# Substitutions in a nanobody against a Campylobacterales dinitrogenase cofactor-biosynthesis domain

The target is a dinitrogenase iron-molybdenum cofactor biosynthesis domain-containing protein from Campylobacterales; the sequence shown may be one domain of it. The binder is a nanobody (VHH) of 118 residues. All structures and binding outcomes described here are computed predictions, not measurements.

Target sequence: MIVFPVKTNKENASVSPLFGKAKYFAFYDGETVKIEANPYNKGSMIIDWFLSKGVDKIVIKEMGIKPFNKLKNTNIKVLYAGDDKVTTNEVIENFENNTLKLISEEELLIIVKNHKGAKAH

Starting nanobody: QVQLQESGGGLVQPGGSLRLSCIASGRNGFFISSGWFRQVPGKERTFVSGIRGARGITYYVNSVKGRFTISRDRAKNTVYLQMNSLKPEDTAVYYCAAKSVYRREAYWGQGTQVTVSS

Predicted starting complex, target first:
Amino acid sequence: MIVFPVKTNKENASVSPLFGKAKYFAFYDGETVKIEANPYNKGSMIIDWFLSKGVDKIVIKEMGIKPFNKLKNTNIKVLYAGDDKVTTNEVIENFENNTLKLISEEELLIIVKNHKGAKAH
Amino acid sequence: QVQLQESGGGLVQPGGSLRLSCIASGRNGFFISSGWFRQVPGKERTFVSGIRGARGITYYVNSVKGRFTISRDRAKNTVYLQMNSLKPEDTAVYYCAAKSVYRREAYWGQGTQVTVSS
């Protein structure tokens, strides 16, 4: 199952550039997308929530230090959504086509360090 | 709501060919997979062929491999089944199906009759 932050709960919602402050997350099990409201305000709680749902991959644009530190203790892989605006349909197509970049812990740390205002998220 | 419309069925002699089309209409037709099923009267609907994902990976039941070819035109929201070397046992109602990622249930067309008879 993959998960990614989205701006709305509508079909083909745009990927949110925010992670911890994202309003919604899209969960894709390989057949169906389910969009759920973000019930948390802490990145570590969001990661624990993902683990409880059987998430093994996250697609992101940005991430704060707190979710990053929690991820290091898990087997969750991180994929990059890209620099441009991207939609739910595009994420799913790119995932199915295996064209989303897998990011290493080192690369993710660079993303985290470049993220303005994301210290808690 | 999505509507699927099949066309291209008919009566053909053994060894003949038909091309089925399935046009999807309505809002948001993002389909992760599409395919063809067939049903003989008194029997369950059975899988024939499918196409999945952006790369268009194709699947066939063994009895049609080498004779049937599934394809699609995503710009026209259309899926095709080219049926060559048709046999009497291919006689059935053929149904188009499509799976949206936003719904658990597949969408189904109303079916088109294919009859292979000498």
């Amino acid at each position: 199952m993959i998960v990614f932050p989205v701006k709305t709960n509508k079909e083909n919602a745009s990927v949110s550039p925010l992670f911890g402050k994202a309003k919604y997350f899209a969960f894709y099990d390989g057949e169906t997308v389910k969009i759920e409201a973000n019930p948390y305000n802490k990145g570590s709680m969001i990661i624990d929530w993902f683990l409880s749902k059987g998430v093994d991959k996250i697609v992101i644009k940005e991430m704060g230090i707190k979710p990053f530190n929690k991820l290091k203790n898990t087997n969750i892989k991180v994929l990059y959504a890209g620099d441009d605006k991207v939609t739910t349909n595009e994420v799913i197509e790119n995932f199915e086509n295996n064209t989303l970049k897998l990011i290493s812990e080192e690369e993710l740390l660079i993303i985290v360090k470049n993220h303005k205002g994301a210290k808690a998220h | 709501q999505v509507q699927l419309q099949e066309s291209g069925g008919g009566l053909v002699q053994p060894g003949g060919s038909l091309r089925l089309s399935c046009i999807a209409s309505g809002r948001n037709g993002f389909f992760i997979s599409s395919g063809w099923f067939r049903q003989v009267p008194g029997k369950e609907r059975t899988f024939v062929s499918g196409i999945r994902g952006a790369r268009g990976i194709t699947y066939y039941v063994n009895s049609v491999k080498g004779r049937f070819t599934i394809s699609r035109d995503r710009a026209k929201n259309t899926v095709y089944l080219q049926m060559n070397s048709l046999k009497p046992e291919d006689t059935a109602v053929y149904y188009c199906a499509a799976k949206s990622v936003y719904r658990r249930e597949a969408y189904w067309g109303q079916g088109t009759q294919v009859t292979v008879s000498s």

Both chains are numbered sequentially from their first residue, so nanobody positions do not follow an antibody numbering scheme.

## The site

The target's surface here combines a helix (T88, N89, I92, E93, E96, N97), strand residues (Y28, V33, K34, I35) and loops (K10, E11, N12, G30, E31, T32, N98). It is rich in acid, with greasy patches at I92 and V33.

In the starting nanobody, CDR1 places F30 against target N89, I92 and E93, and I32 against E96, while N28 hydrogen-bonds to E11. In CDR2, R52 forms salt bridges with target E31 and E96 and a hydrogen bond to the backbone of G30; A54 touches E93 and R55 touches N97. Framework R74 pairs with E93. In CDR3, K99 contacts E31 and T32, V101 lies against Y28, V33 and I92 and shares a backbone hydrogen bond with V33, and Y102 reaches E11, N12, V33, T88 and N89.

Each variant below is compared with the baseline, the best design so far. The starting nanobody is the first baseline.

## 1. R to S at position 55

This CDR2 substitution is predicted to be harmless: the variant ranks level with the baseline, which stays as it is. R55 rests against target N97; S55 instead makes a hydrogen bond to N97 through its own backbone. The arginine's charge has no acidic partner in the model, which may be why losing it costs little.

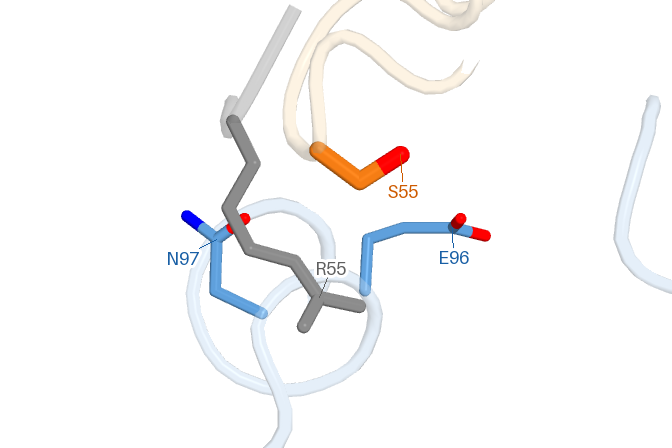
R to S at position 55, near target E96 and N97, with the old side chain gray, the new one orange and the target's residues blue. Throughout, dashed lines are the polar contacts of just the one model drawn; the discussion ignores those that don't recur across predictions.

## 2. K to R at 99, V to T at 101, Y to I at 102

Together, these three CDR3 substitutions underperform the baseline by a wide margin in silico, and none is kept. The baseline's K99 contacts target E31 and T32, V101 covers Y28, V33 and I92, and Y102 bonds to N89 and the backbone of N12. The variant has no reliably predicted placement, so its own contacts cannot be read. I102 lacks the polar group and aromatic ring of Y102, a plausible part of the loss, but the three changes cannot be separated.

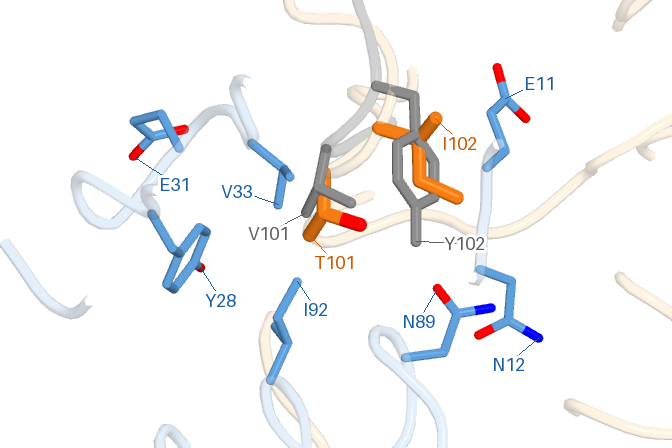
V to T at 101 and Y to I at 102, laid onto the earlier design's pose, near target E11, N12, Y28, E31, V33, N89 and I92.

## 3. V to P at 101, Y to W at 102

This CDR3 pair outperforms the baseline in silico, and both substitutions are carried forward. P101 keeps the backbone hydrogen bond with target V33 and the contact with I92, but gives up side-chain contact with Y28 and V33. W102 keeps the hydrogen bond to N89 and touches E11, N12, V33, I35 and T88. Nearby, I32 moves from E96 to E31. The larger aromatic surface of tryptophan probably helps, though the pair was changed together.

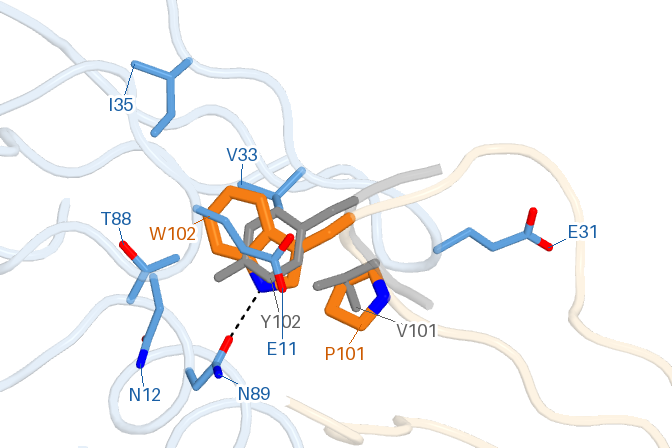
V to P at 101 and Y to W at 102, near target E11, N12, E31, V33, I35, T88 and N89.

## 4. G to L at position 29

The new baseline is outperformed in its turn by this CDR1 variant, so L29 is carried forward too. Neither G29 nor L29 has a steady contact with the target. The one recorded difference is next door, where the nanobody's N28 now rests against target E11. That is a small change, and the contacts do not fully explain the predicted gain.

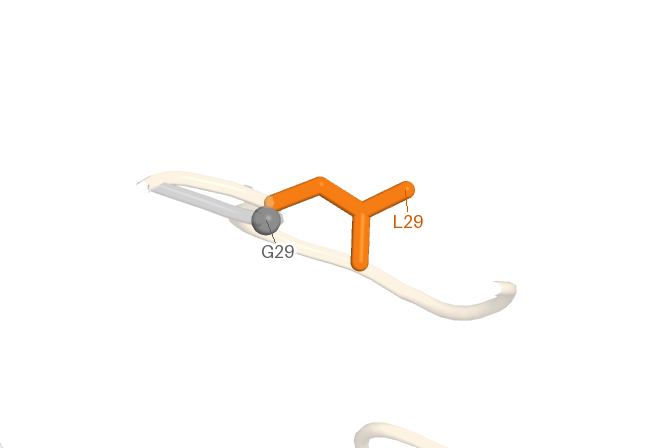
G to L at position 29, with no target residue close enough to be drawn.

## 5. R to S at 55, R to E at 104

This CDR2 and CDR3 pair is predicted to be strongly harmful, and the baseline stands. Before the change, R55 lies against target N97 and R104 only grazes T32. Afterwards the model gives no dependable placement for the complex. R104E reverses a charge, but so little contact is at stake that the old interface does not explain the size of the drop.

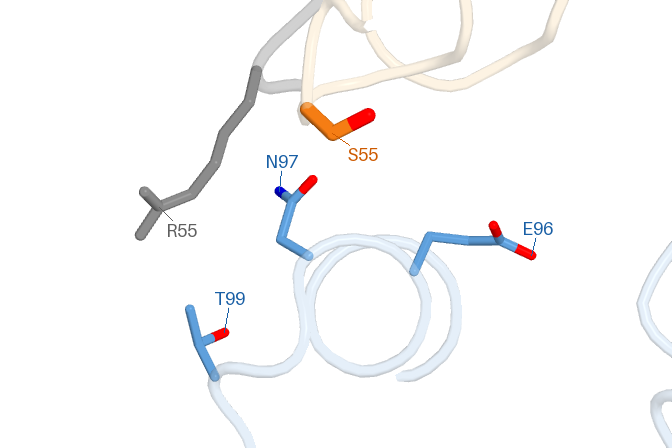
R to S at position 55, laid onto the earlier design's pose, near target E96, N97 and T99.

## 6. S to A at 33, R to S at 55, R to E at 104

The previous pair returns with a CDR1 substitution added, and this variant also falls far below the baseline in silico; nothing is kept. S33 has no steady target contact to lose, and R55 and R104 start from the same modest contacts as before. Again the placement cannot be trusted. Adding A33 does not rescue the pair, and the cause remains unresolved.

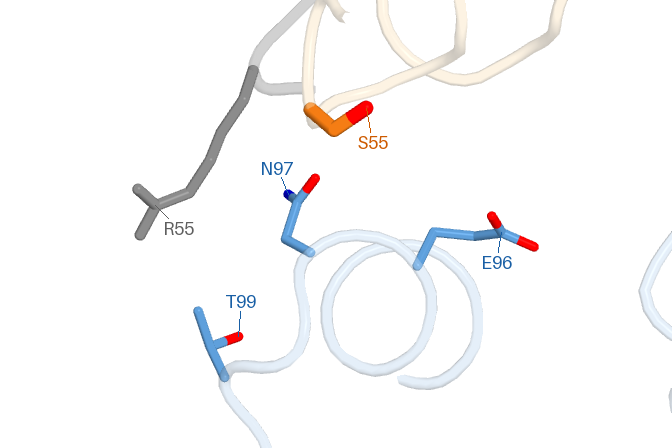
R to S at position 55, laid onto the earlier design's pose, near target E96, N97 and T99.

## 7. S to M at position 34

Here the prediction is of a harmless change: the variant matches the baseline, which is retained. Position 34, in CDR1, has no steady target contact with either side chain. The nanobody's N28 loses its contact with target E11, apparently without consequence. With position 34 away from the target, a bulkier, less polar side chain has little direct effect to exert.

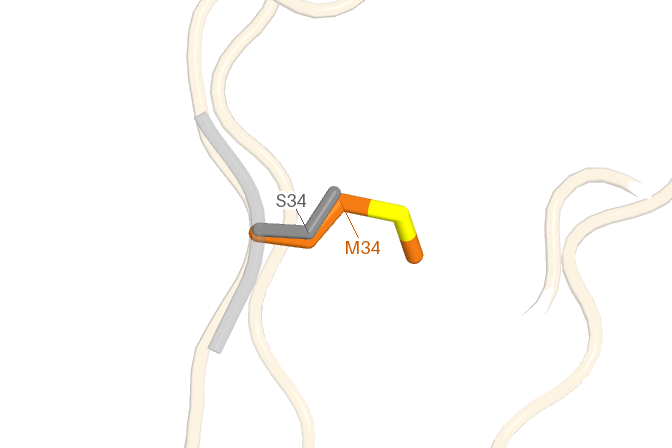
S to M at position 34, with no target residue close enough to be drawn.

## 8. S to A at 33, P to V at 101, W to Y at 102

This variant underperforms the baseline in silico, so P101 and W102 stay. V101 regains contact with target Y28 and V33, and Y102 hydrogen-bonds to N89 and the backbone of N12. However, Y102 no longer reaches I35, and several contacts disappear elsewhere: I32 with E31, the R52 salt bridge with E31, and the backbone bond from A54 to N97. The smaller ring of tyrosine may contribute, in keeping with the earlier gain from P101 and W102 together, although A33 is also present.

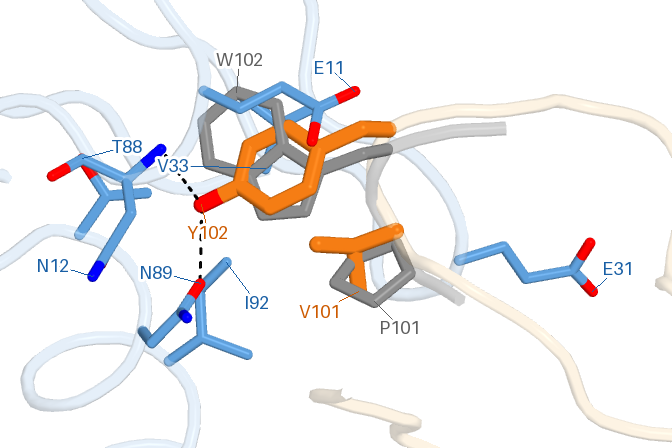
P to V at 101 and W to Y at 102, near target E11, N12, E31, V33, T88, N89 and I92.

## 9. E to D at position 105

In silico this CDR3 variant neither outperforms nor underperforms the baseline, which is unchanged. Neither E105 nor D105 makes a steady target contact. The substitution keeps the negative charge and only shortens the side chain, so a neutral prediction is unsurprising.

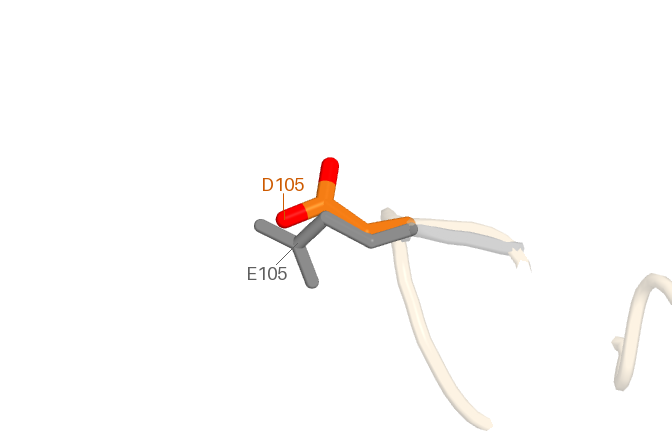
E to D at position 105, with no target residue close enough to be drawn.

## 10. G to L at 53, I to K at 57, R to E at 104

This trio outperforms the baseline in silico, and all three substitutions are carried forward. The clearest new contact is in CDR3: R104 only grazes target T32, whereas E104 forms a salt bridge with K34. In CDR2, L53 and K57 have no steady target contact, while A54 shifts from E93 and N97 to E96. Opposite charges at E104 and K34 offer a likely reason, but L53 and K57 may matter as well, since R104E fared badly in two earlier combinations.

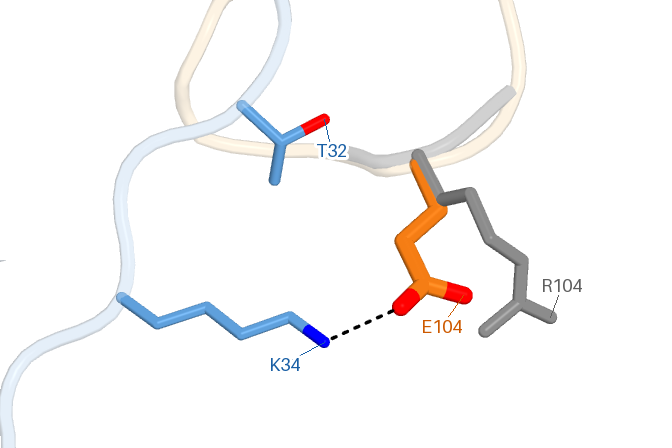
R to E at position 104, near target T32 and K34.

## 11. S to A at position 100

Swapping this CDR3 serine for alanine is predicted to be harmless, and the baseline keeps S100. Both side chains make only slight contact with target E31. Removing a small polar group that has no hydrogen bond to the target should cost little.

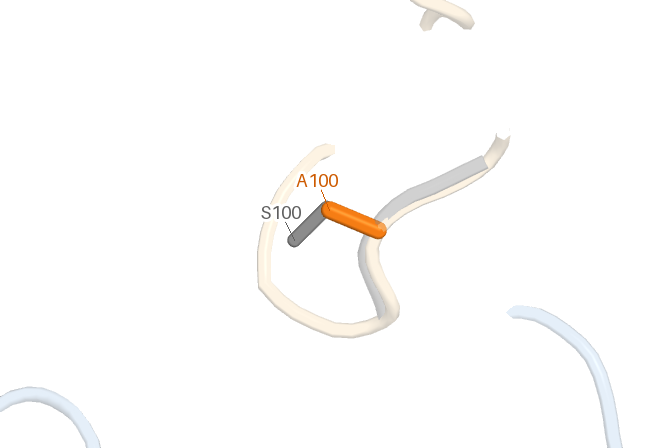
S to A at position 100, with no target residue close enough to be drawn.

## 12. R to Q at position 55

The variant ranks about level with the baseline, and R55 is retained. In the current baseline, R55 touches target E96 and N97 and hydrogen-bonds to the backbone of E96. Q55 keeps the contact with N97 and bonds to that residue's backbone instead. The salt bridge between the nanobody's R52 and target E31 is lost, yet the prediction barely moves. Glutamine is still polar enough to hydrogen-bond, which may compensate for the missing charge.

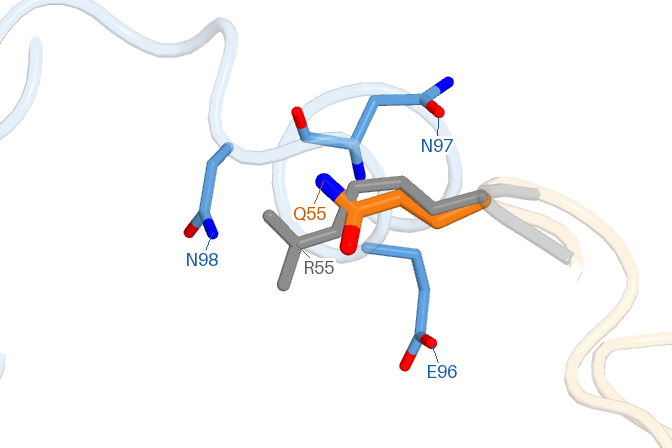
R to Q at position 55, near target E96, N97 and N98.

## 13. I to A at position 32

This single CDR1 substitution is predicted to be harmful, and I32 stays. I32 rests against target E31; A32 makes only a marginal contact with Y28, and neighbouring F30 loses its contact with E93. Alanine is much smaller than isoleucine, so lost contact area is the likely reason.

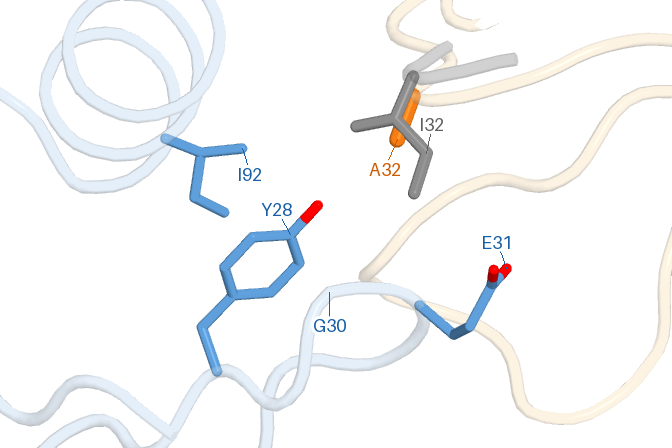
I to A at position 32, near target Y28, G30, E31 and I92.

## 14. R to S at 52, K to N at 99

Removing these two positive charges, one in CDR2 and one in CDR3, leaves the variant far behind the baseline in silico; both are retained. R52 forms salt bridges with target E31 and E96 and bonds to the backbone of G30, while K99 contacts E31 and T32. S52 and N99 have no steady target contact, and the whole predicted pose shifts. Losing positive charge beside acidic residues is a likely cause, though the two shares cannot be divided.

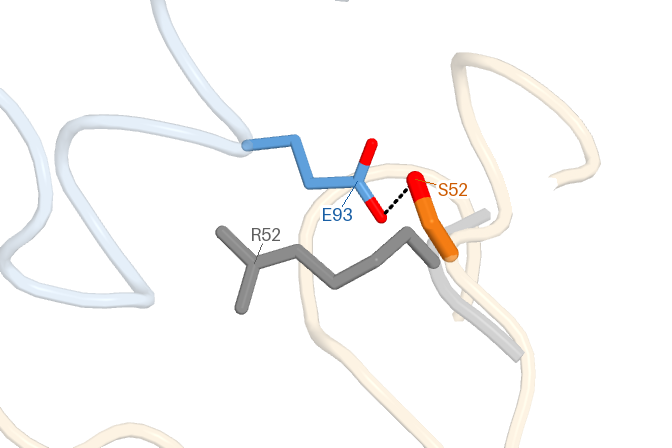
R to S at position 52, with the old binder laid onto the new pose, near target E93.

## 15. A to R at 54, S to N at 100

This pair underperforms the baseline in silico, so A54 and S100 remain. R54 actually gains contacts, touching target E93, E96 and N97 and forming a salt bridge with E93. Against that, F30 loses its contact with E93, K99 loses its bond to the backbone of E31, and N100 has no steady contact. The bulk of arginine may disturb its neighbours, but N100 could also contribute.

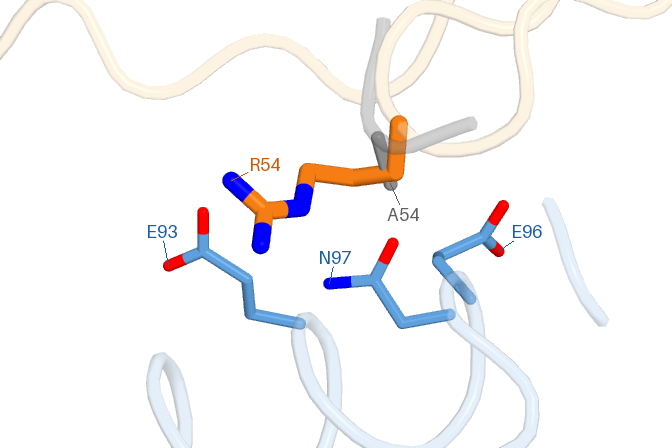
A to R at position 54, near target E93, E96 and N97.

## 16. F to Y at 30, P to N at 101, E to W at 104

Combined, these CDR1 and CDR3 substitutions are predicted to be severely harmful, and none is adopted. The baseline has F30 against target N89, I92 and E93, P101 against I92, and E104 paired with K34. No trustworthy placement emerges for the variant. W104 cannot supply the negative charge that faces K34, one possible factor among three.

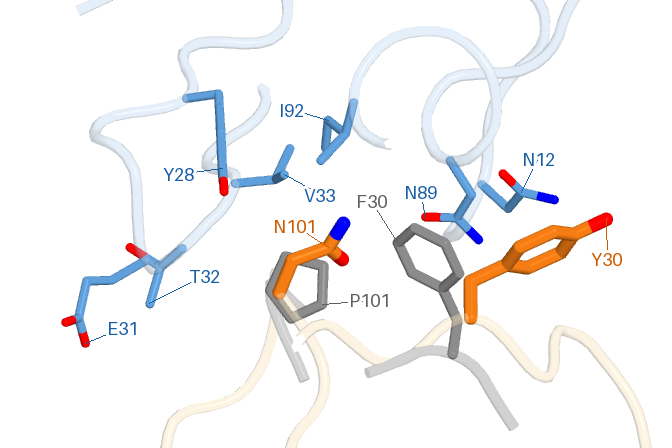
F to Y at 30 and P to N at 101, near target N12, Y28, E31, T32, V33, N89 and I92.

## 17. F to M at 30, A to G at 54

The baseline outperforms this variant in silico and is kept. M30 still touches target N89 and I92 but not E93. G54 has only slight contact with E96 and N97, and R55 loses its contact with N97, while L53 gains one with E96. Methionine lacks the aromatic ring and glycine has no side chain, so reduced contact is a reasonable explanation, shared between the two.

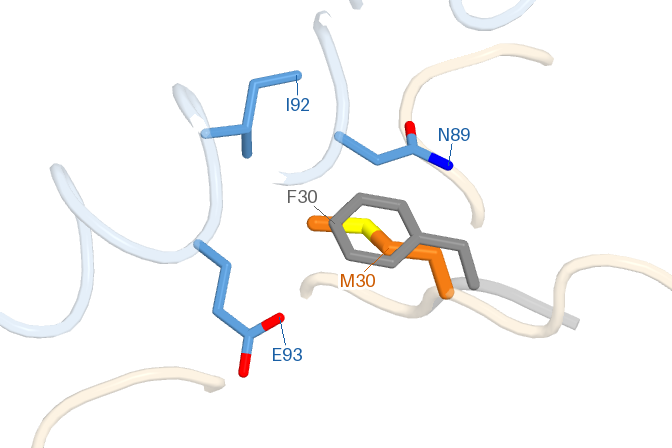
F to M at position 30, near target N89, I92 and E93.

## 18. I to F at 32, P to Y at 101, E to S at 104

This trio ranks far below the baseline in silico, and none of it is carried forward. F32 still rests against target E31, and Y101 adds contact with Y28 while keeping its backbone bond with V33. S104, however, has no salt bridge with K34 and only grazes T32. Contacts from R52 to E31, R55 to N97 and K99 to the backbone of E31 also vanish. The lost charge at 104 may contribute, but the changes are not isolated.

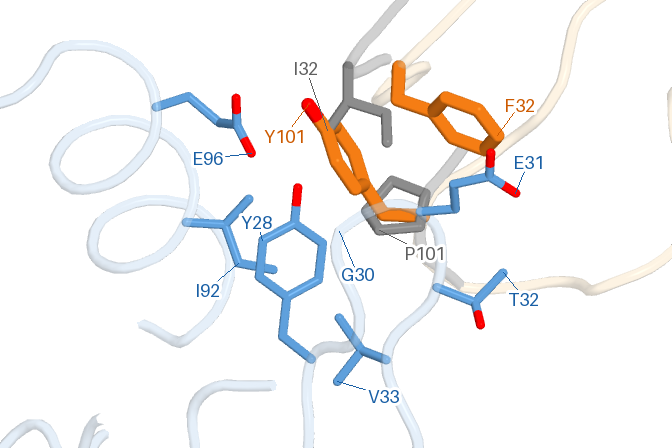
I to F at 32 and P to Y at 101, near target Y28, G30, E31, T32, V33, I92 and E96.

## The final design

The best design overall is the baseline set by the tenth variant. It carries L29, L53, K57, P101, W102 and E104, and is predicted to outperform the starting nanobody by a wide margin.

Final nanobody: QVQLQESGGGLVQPGGSLRLSCIASGRNLFFISSGWFRQVPGKERTFVSGIRLARGKTYYVNSVKGRFTISRDRAKNTVYLQMNSLKPEDTAVYYCAAKSPWREEAYWGQGTQVTVSS

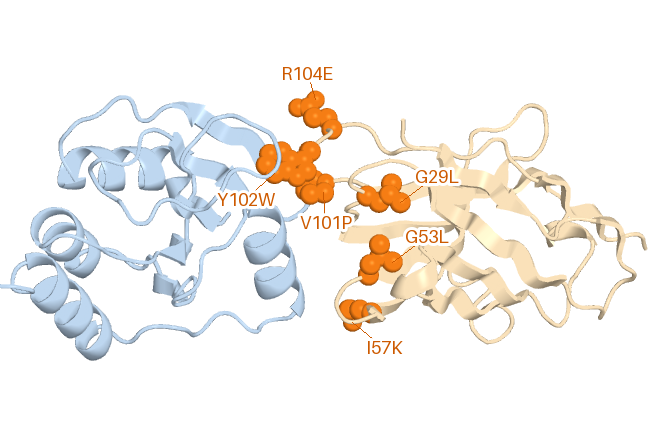
The whole final complex, with the target pale blue, the binder pale orange and the side chains that differ from the start shown as orange spheres.

## What this target wants from a binder

The predictions favor positive charge facing the target's acidic E31 and E96. R52 and K99 fill that role, and losing both at once is predicted to be strongly harmful. R74 pairs with E93 throughout, but it was never varied.

Between the charges, the target's I92 and V33 favor greasy and aromatic contact. Position 102 favors a large aromatic, with tryptophan ahead of tyrosine in combined changes. P101 does best alongside it, though its separate effect is unknown. Position 32 favors a side chain with more bulk than alanine, the clearest single-residue result here. F30 is best left alone on present evidence: Y and M both appear in weaker combinations. The same holds for the small A54, where R and G do.

An acid at position 104 can pair with target K34, but its benefit appears only alongside L53 and K57; with S55, on an earlier baseline, the same acid accompanied a steep predicted loss. Position 55 tolerates S or Q alone, and positions 34, 100 and 105 each tolerate the one substitution tested singly. L29 helps without touching the target, a reminder that contacts do not explain every prediction.

The main things to avoid are stripping away the positive charges, shrinking I32, and assuming that an added contact is a gain: R54 acquires a salt bridge in a variant that still ranks lower.